Mutating a minibinder against a Derxia polyhydroxyalkanoic acid system protein

A phenylalanine on one of the target's helices stood out at this site, with side chains from both of the binder's interface helices gathered around its ring. The target was a polyhydroxyalkanoic acid system family protein from Derxia, possibly a single domain of it, and the binder was a 66-residue minibinder. All structures and binding changes here were computed, and none was measured.

Target sequence: MASISITRNHQLGLEGARRVSQKVVDKLAEKFGLSSGGWQGNSLAFYRPGVDGKVQISDSRVEVTIELGFMFAGFAGAIEQQLAASIDKAIAAG

Starting binder: SDETIASEYDAEARELRKIRMIQRMLDIMERLEKELQKTDDPEEKREILRVIRELERMVLRLLSED

In silico complex, binder last:
């Protein structure tokens, strides 16, 4: 079992954070074969067997958490690097 | 120019191929884990684990490529 938790501050406002978060989740889902649920308020889930992820947003913050099952625990470092880079790029692009 | 456009298509094709390979390897690892849970033979377990570890290494390598 492995966990990833990344938090970033931003100045995009809530709708900007939603747009950025959707782009980040879409990119991660494409690369790792994940499904995503719809937005439940300010939370967006994404998952596959052995991966359980969530984005939570506010007007000034984006928080991403991912829980990795036993088989995928070895990928935690690589996924975290990809996620951090994707979030930083998306926030910078606005 | 034709050379620039062709180069961009080639790079995009390589990236899509890499993504498909990653997804397929993850799918194979998932299936092998299910097989691992079904087998009682220690030698067969060891072989399945070896293949899973090989796939993990390949996926990690693809994730780090420029």
């Amino acid at each position: 079992m492995a966990s990833i938790s990344i938090t970033r501050n931003h100045q995009l406002g809530l709708e900007g954070a939603r747009r950025v978060s959707q782009k980040v989740v879409d990119k991660l889902a494409e690369k790792f074969g994940l499904s995503s649920g719809g937005w439940q308020g300010n939370s967006l889930a994404f998952y596959r067997p052995g991966v359980d992820g969530k984005v939570q947003i506010s007007d000034s913050r984006v928080e991403v958490t991912i829980e990795l099952g036993f088989m995928f625990a070895g990928f935690a470092g690589a996924i975290e690097q990809q996620l951090a880079a994707s979030i930083d790029k998306a926030i910078a692009a606005g | 120019s034709d050379e620039t456009i062709a180069s961009e298509y080639d790079a995009e094709a390589r990236e899509l191929r890499k993504i498909r390979m990653i997804q397929r390897m993850l799918d194979i690892m998932e299936r092998l884990e299910k097989e691992l849970q079904k087998t009682d033979d220690p030698e067969e377990k060891r072989e399945i684990l070896r293949v899973i570890r090989e796939l993990e290494r390949m996926v990690l390598r693809l994730l780090s490529e420029d």

That ring was the target's Phe75, part of a greasy patch with Phe32, Met71 and Phe72. The target's charged Glu30, Lys31 and Arg48 lay at its edges. Every mutation below was made in the binder, on the current lead, meaning the best design up to that point.

1. Against the starting design, isoleucine 19 to lysine with glutamate 30 to aspartate and glutamate 33 to aspartate likely lost on binding. All three sat on the first helix, where Ile19 had touched the target's Glu30, the binder's Glu30 had paired with target Arg48, and Glu33 had rested on target Met71. Aspartate has less reach than glutamate and suits helices less well, but the variant could not be placed reliably on the target, and no single mutation could be blamed.

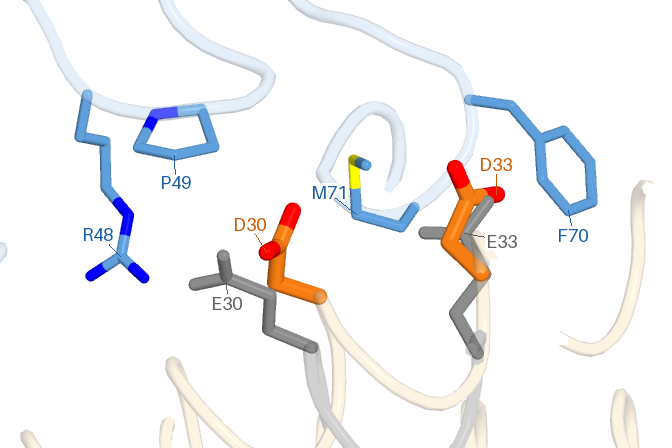
Binder glutamates 30 and 33 to aspartate near target Arg48, Pro49, Phe70 and Met71, with old side chains gray, new ones orange and target residues blue. Dashes in these pictures mark polar contacts in a single prediction; the discussion ignores those that don't recur across predictions.

2. The glutamine 23 to arginine mutant was expected to bind about as well as the current lead. On the first helix, arginine kept glutamine's hydrogen bond to the backbone of target Glu30 and its contact with target Gly33. It also reached target Lys31, to no evident benefit, and the starting design stayed.

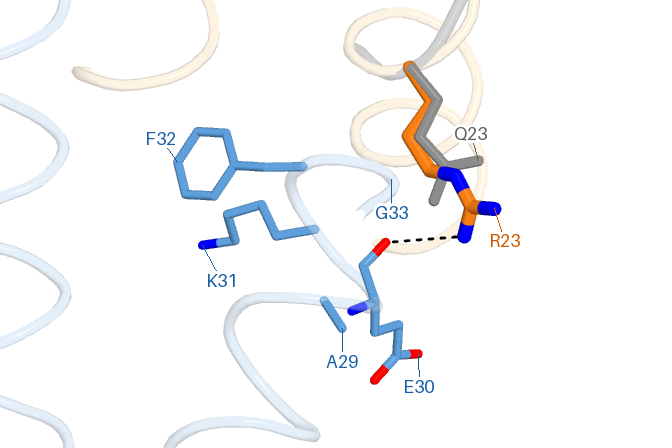
Binder glutamine 23 to arginine beside target Glu30, Lys31, Phe32 and Gly33.

3. For the glutamate 33 to tyrosine variant, predicted affinity rose above the current lead's. Both side chains lay against target Met71, but an aromatic ring is probably a better partner for methionine than a carboxylate is. The binder's Leu26 and Glu30 now touched Met71 too, and its Asp66 formed a salt bridge with target Lys31. Tyr33 was carried forward.

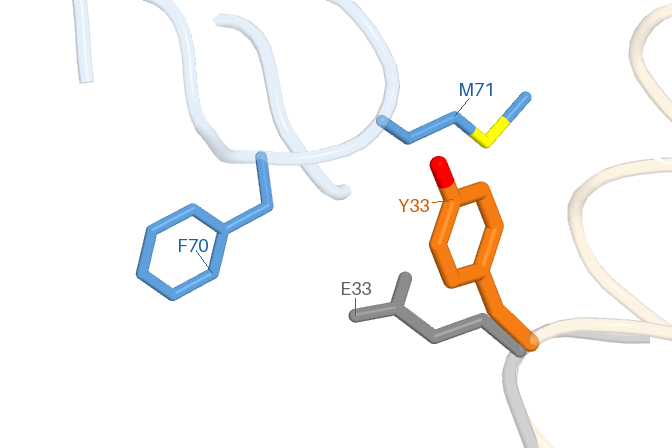
Binder glutamate 33 to tyrosine beside target Phe70 and Met71.

4. Next came isoleucine 19 to aspartate, which enhanced modelled binding. Isoleucine had only leaned on target Glu30, whereas aspartate formed a salt bridge with the neighbouring Lys31. The binder's Ile22 and Gln23 also settled against target Phe32. These gains apparently outweighed having an acid close to the target's Glu30, and Asp19 joined the lead.

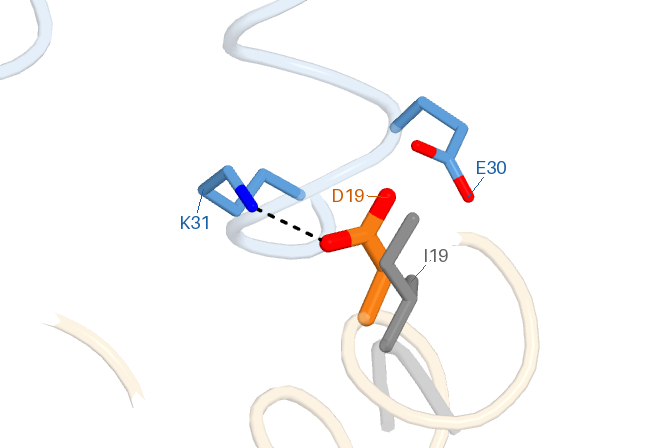
Binder isoleucine 19 to aspartate beside target Glu30 and Lys31.

5. So here was the deal with glutamate 56 to arginine: it was predicted to bind worse than the current lead. This second-helix position touched target Phe75 with either side chain, but the binder's Ile22 and Gln23 came away from target Phe32. The charge reversal may have shifted how the helices sat, and it was dropped.

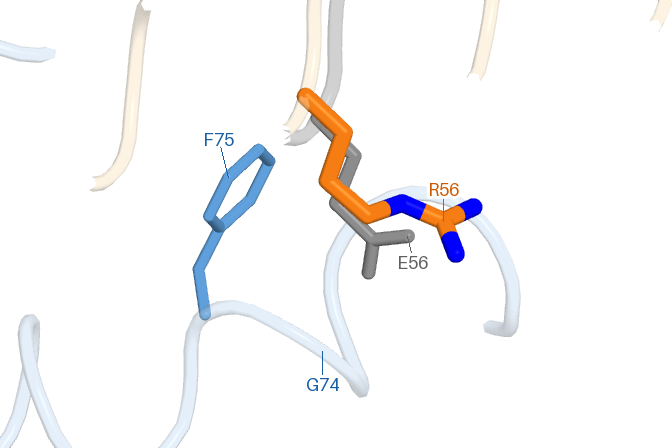
Binder glutamate 56 to arginine beside target Gly74 and Phe75.

6. Grafting glutamine 23 to arginine onto the current lead, now carrying Asp19 and Tyr33, loosened its predicted grip. The hydrogen bond to the target's backbone survived, but arginine lacked the contact glutamine had gained with target Phe32. Binder Asp66 also lost its salt bridge to target Lys31. The effect of this mutation seemed to depend on its surroundings, and the lead kept glutamine.

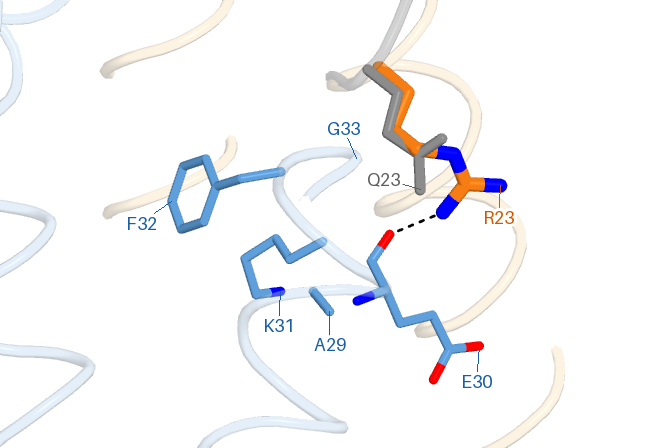
Binder glutamine 23 to arginine with target residues Ala29 through Gly33.

7. Against the current lead, methionine 29 to phenylalanine likely lost on binding. From the first helix, methionine had touched target Phe75, and the ring reached Met71 and Phe72 as well. Wider contact did not help, perhaps because a flexible chain fitted among these residues more comfortably than a rigid ring. Met29 stayed.

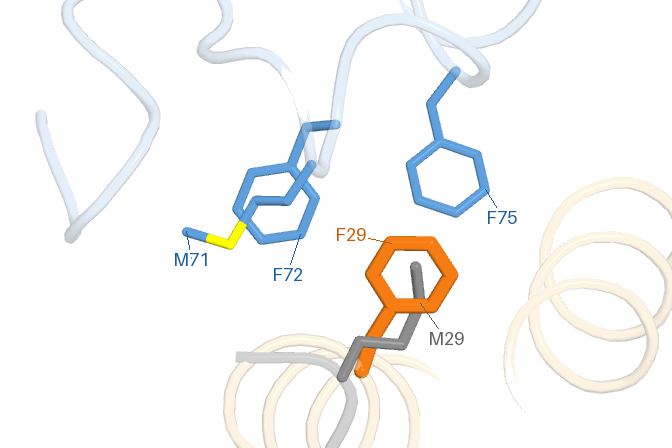
Binder methionine 29 to phenylalanine among target Met71, Phe72 and Phe75.

8. The mutant combining glutamine 23 to arginine, glutamate 43 to tyrosine and isoleucine 52 to methionine was expected to bind more avidly than the current lead. This time Arg23 kept the backbone hydrogen bond, lay along the target from Glu30 to Gly33, Phe32 included, and formed a salt bridge with that glutamate. On the second helix, position 43 made no lasting target contact before or after, while Met52 just grazed target Met71. Binder Met29 also gained target Phe72. Arginine alone had not helped, so the other mutations presumably contributed, though their shares could not be separated. All three were kept.

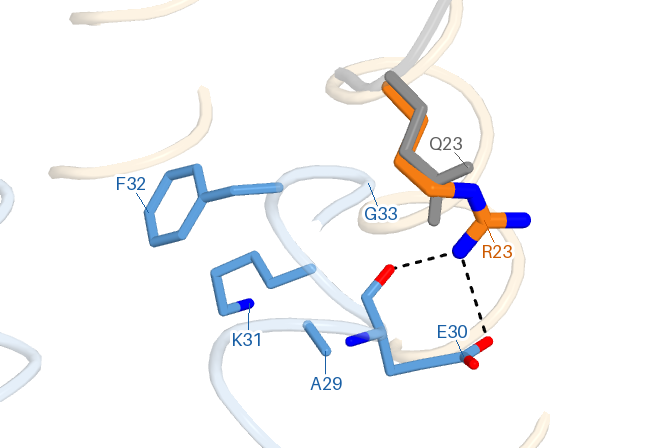
Binder glutamine 23 to arginine against target Glu30, Lys31, Phe32 and Gly33.

9. For glutamate 56 to arginine on this new lead, computed affinity fell sharply. Arginine still touched target Phe75, but binder Ile22 again left target Phe32, Arg23 lost its salt bridge and Met29 traded target Phe72 for Met71. The damage appeared to be spread across the interface, and Glu56 remained.

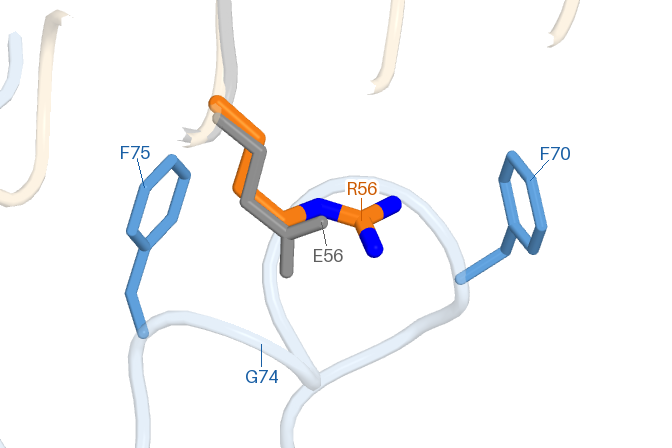
Binder glutamate 56 to arginine near target Phe70, Gly74 and Phe75.

10. Leucine 63 to glutamate was examined next, and it greatly diminished predicted binding. Near the end of the second helix, leucine had nestled against target Phe32 and Ala78, with a backbone hydrogen bond to Gln82. Glutamate gave these up for a salt bridge with target Lys31, and Arg23's salt bridge went too. An exposed ion pair was probably poor payment for lost hydrophobic packing, so leucine stayed.

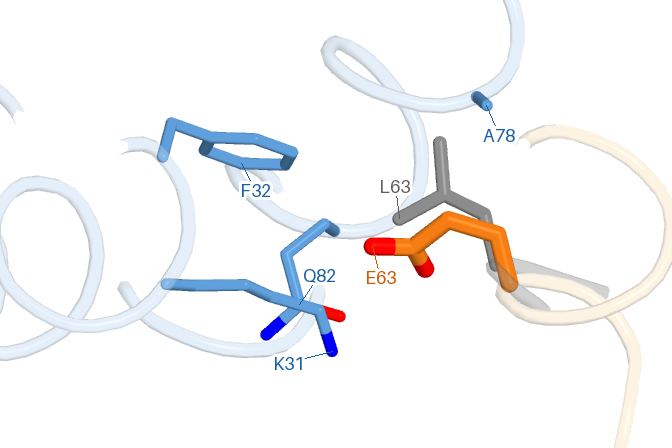
Binder leucine 63 to glutamate among target Lys31, Phe32, Ala78 and Gln82.

11. With tyrosine 33 to leucine, the prediction was weaker binding than the current lead's. Tyrosine by now covered both Phe70 and Met71 on a target loop, whereas leucine reached only Phe70. Being hydrophobic was seemingly not enough without the breadth of a ring, and Tyr33 was retained.

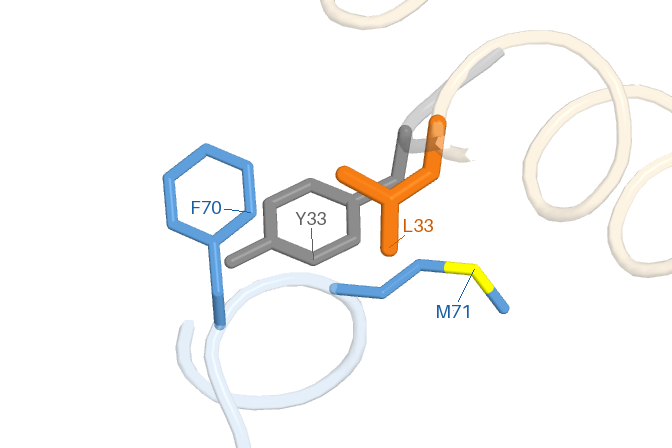
Binder tyrosine 33 to leucine beside target Phe70 and Met71.

12. Putting glutamate 30 to leucine into the current lead left its modelled grip about the same. Leucine kept the contact with target Pro49 but lost Met71 and the salt bridge to Arg48. That bridge may have been worth little, since pairing charges means stripping water from them. The lead was unchanged.

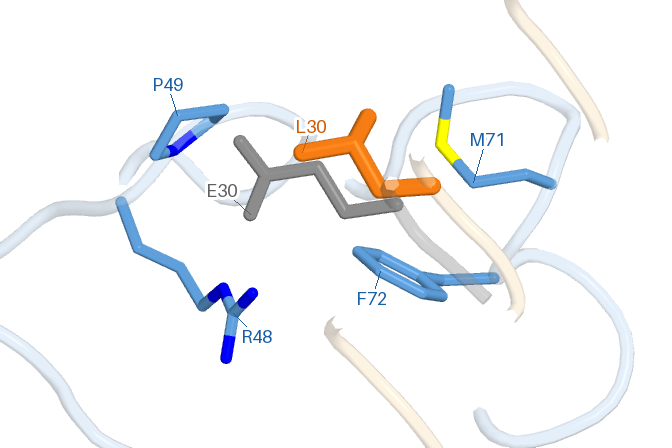
Binder glutamate 30 to leucine near target Arg48, Pro49, Met71 and Phe72.

13. Against the current lead, glutamate 30 to tyrosine likely tied on binding. The ring lay on target Pro49, Gly50 and Met71, again with no salt bridge to Arg48. Packing could apparently stand in for the charge pair without bettering it, so the binder kept Glu30.

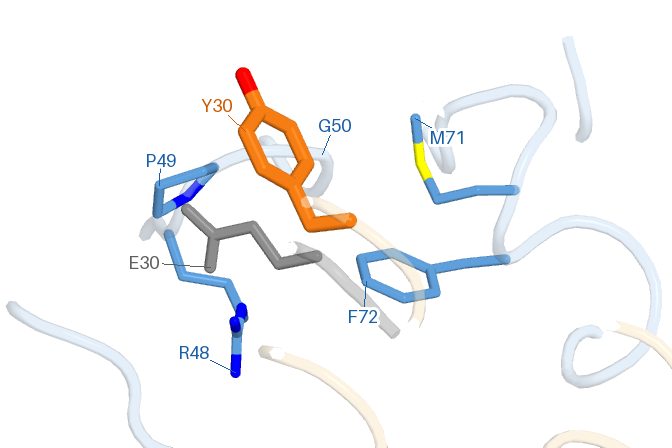
Binder glutamate 30 to tyrosine near target Arg48, Pro49, Gly50 and Met71.

14. The tyrosine 33 to phenylalanine mutant was expected to bind much as the current lead did. Phenylalanine covered target Phe70 and Met71 just as tyrosine had, suggesting that the ring did the work and the hydroxyl was dispensable. Tyrosine stayed in place.

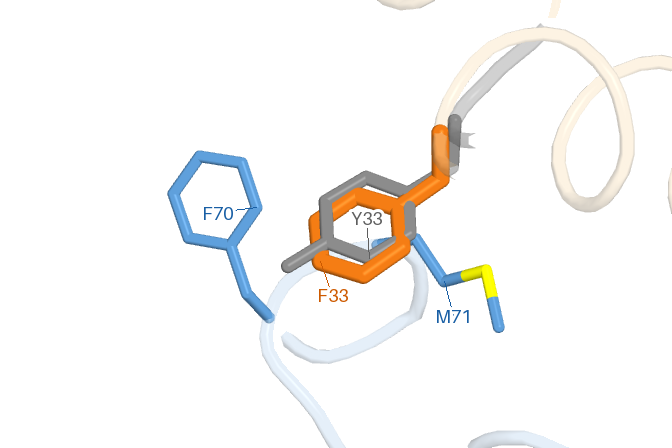
Binder tyrosine 33 to phenylalanine beside target Phe70 and Met71.

15. For the leucine 63 to isoleucine variant, predicted affinity stayed roughly level. Isoleucine preserved the packing on target Phe32 and Ala78 and the backbone hydrogen bond to Gln82, and also pressed against that glutamine. Hydrophobic bulk seemed to matter more here than branching. The lead kept Leu63.

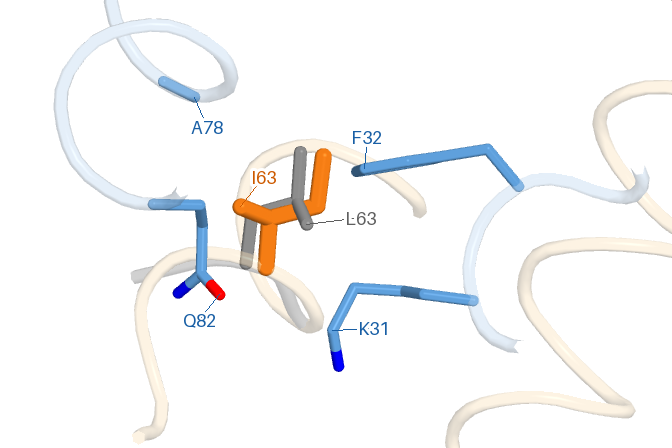
Binder leucine 63 to isoleucine near target Phe32, Ala78 and Gln82.

16. Then came valine 59 to isoleucine, which diminished computed binding. Both residues met target Phe75 from the second helix, and nothing changed elsewhere, so the contacts did not explain the loss. The extra carbon may have crowded a snug spot. Valine was retained.

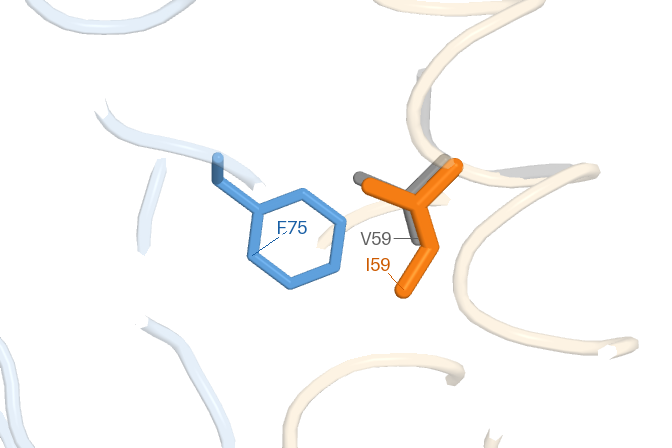
Binder valine 59 to isoleucine against target Phe75.

17. As for leucine 16 to lysine with threonine 39 to serine and glutamate 56 to arginine, this variant was predicted to bind worse than the current lead. On the first helix, Lys16 made a salt bridge with target Glu30, which leucine had only brushed. Loop position 39 had no steady hold on the target either way, and Arg56 touched target Gly74 as well as Phe75. Binder Ile22 and Arg23 both left target Phe32, and Arg23 lost its salt bridge. This resembled the earlier Arg56 variants, although the blame could not be divided, and none of the three was kept.

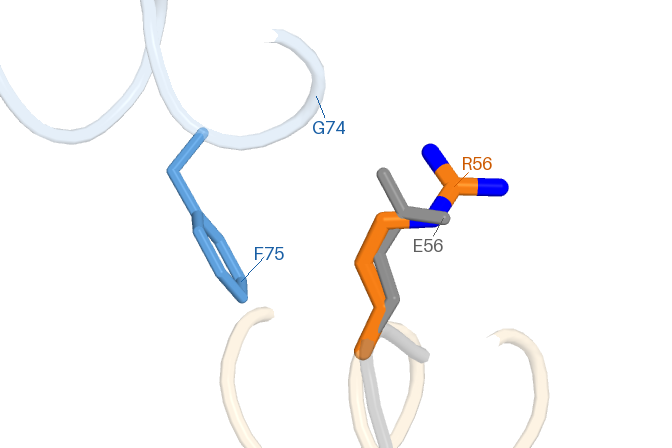
Binder glutamate 56 to arginine alongside target Gly74 and Phe75.

18. Grafting leucine 26 to isoleucine, glutamate 30 to leucine and leucine 60 to methionine onto the current lead greatly loosened its predicted grip. No trustworthy bound arrangement emerged, so the new contacts were unknown. Leu26 had sat among target Phe32, Phe72 and Phe75, and Leu60 against Phe75. Since Leu30 alone had been tolerated, suspicion fell on the other two mutations or on the combination, and all were discarded.

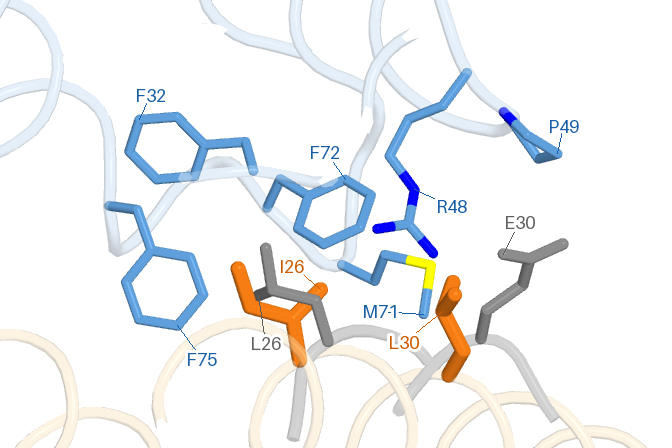
Binder leucine 26 to isoleucine and glutamate 30 to leucine near target Phe32, Arg48, Pro49, Met71, Phe72 and Phe75.

The best design overall was variant 8, carrying Asp19, Arg23, Tyr33, Tyr43 and Met52. It was predicted to bind far better than the start, with a confidently modelled interface.

Final binder: SDETIASEYDAEARELRKDRMIRRMLDIMERLYKELQKTDDPYEKREILRVMRELERMVLRLLSED

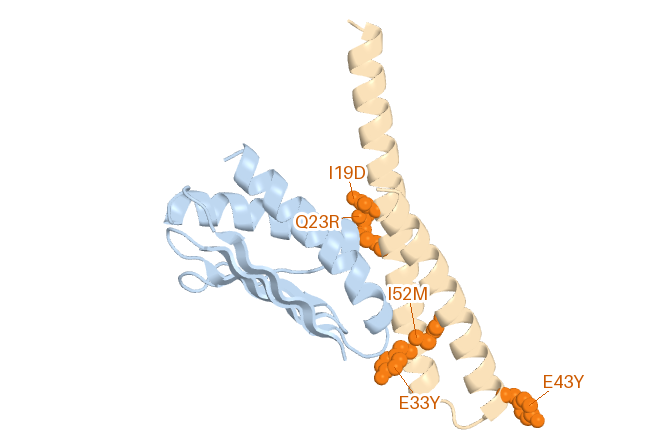
The final complex, with the target pale blue, the binder pale orange and side chains that differ from the start as orange spheres.

The predictions favored an aliphatic core on the target's phenylalanines, built from binder Ile22, Leu26, Met29, Val59, Leu60 and Leu63, though positions 22, 26 and 60 were never changed alone. Position 63 accepted leucine or isoleucine, and position 33 did best with an aromatic ring over target Phe70 and Met71.

At the rim, they favored aspartate at binder position 19, facing target Lys31, and glutamate over arginine at 56. Arg23 paired with target Glu30 but belonged to a better design only alongside Tyr43 and Met52. Binder Asp27 and Glu30 both paired with target Arg48, yet position 30 did about as well with leucine or tyrosine. The changes to avoid, by these predictions, were extra bulk at 29 or 59, loss of the ring at 33, arginine at 56, and trading the hydrophobic packing at 63 for a salt bridge.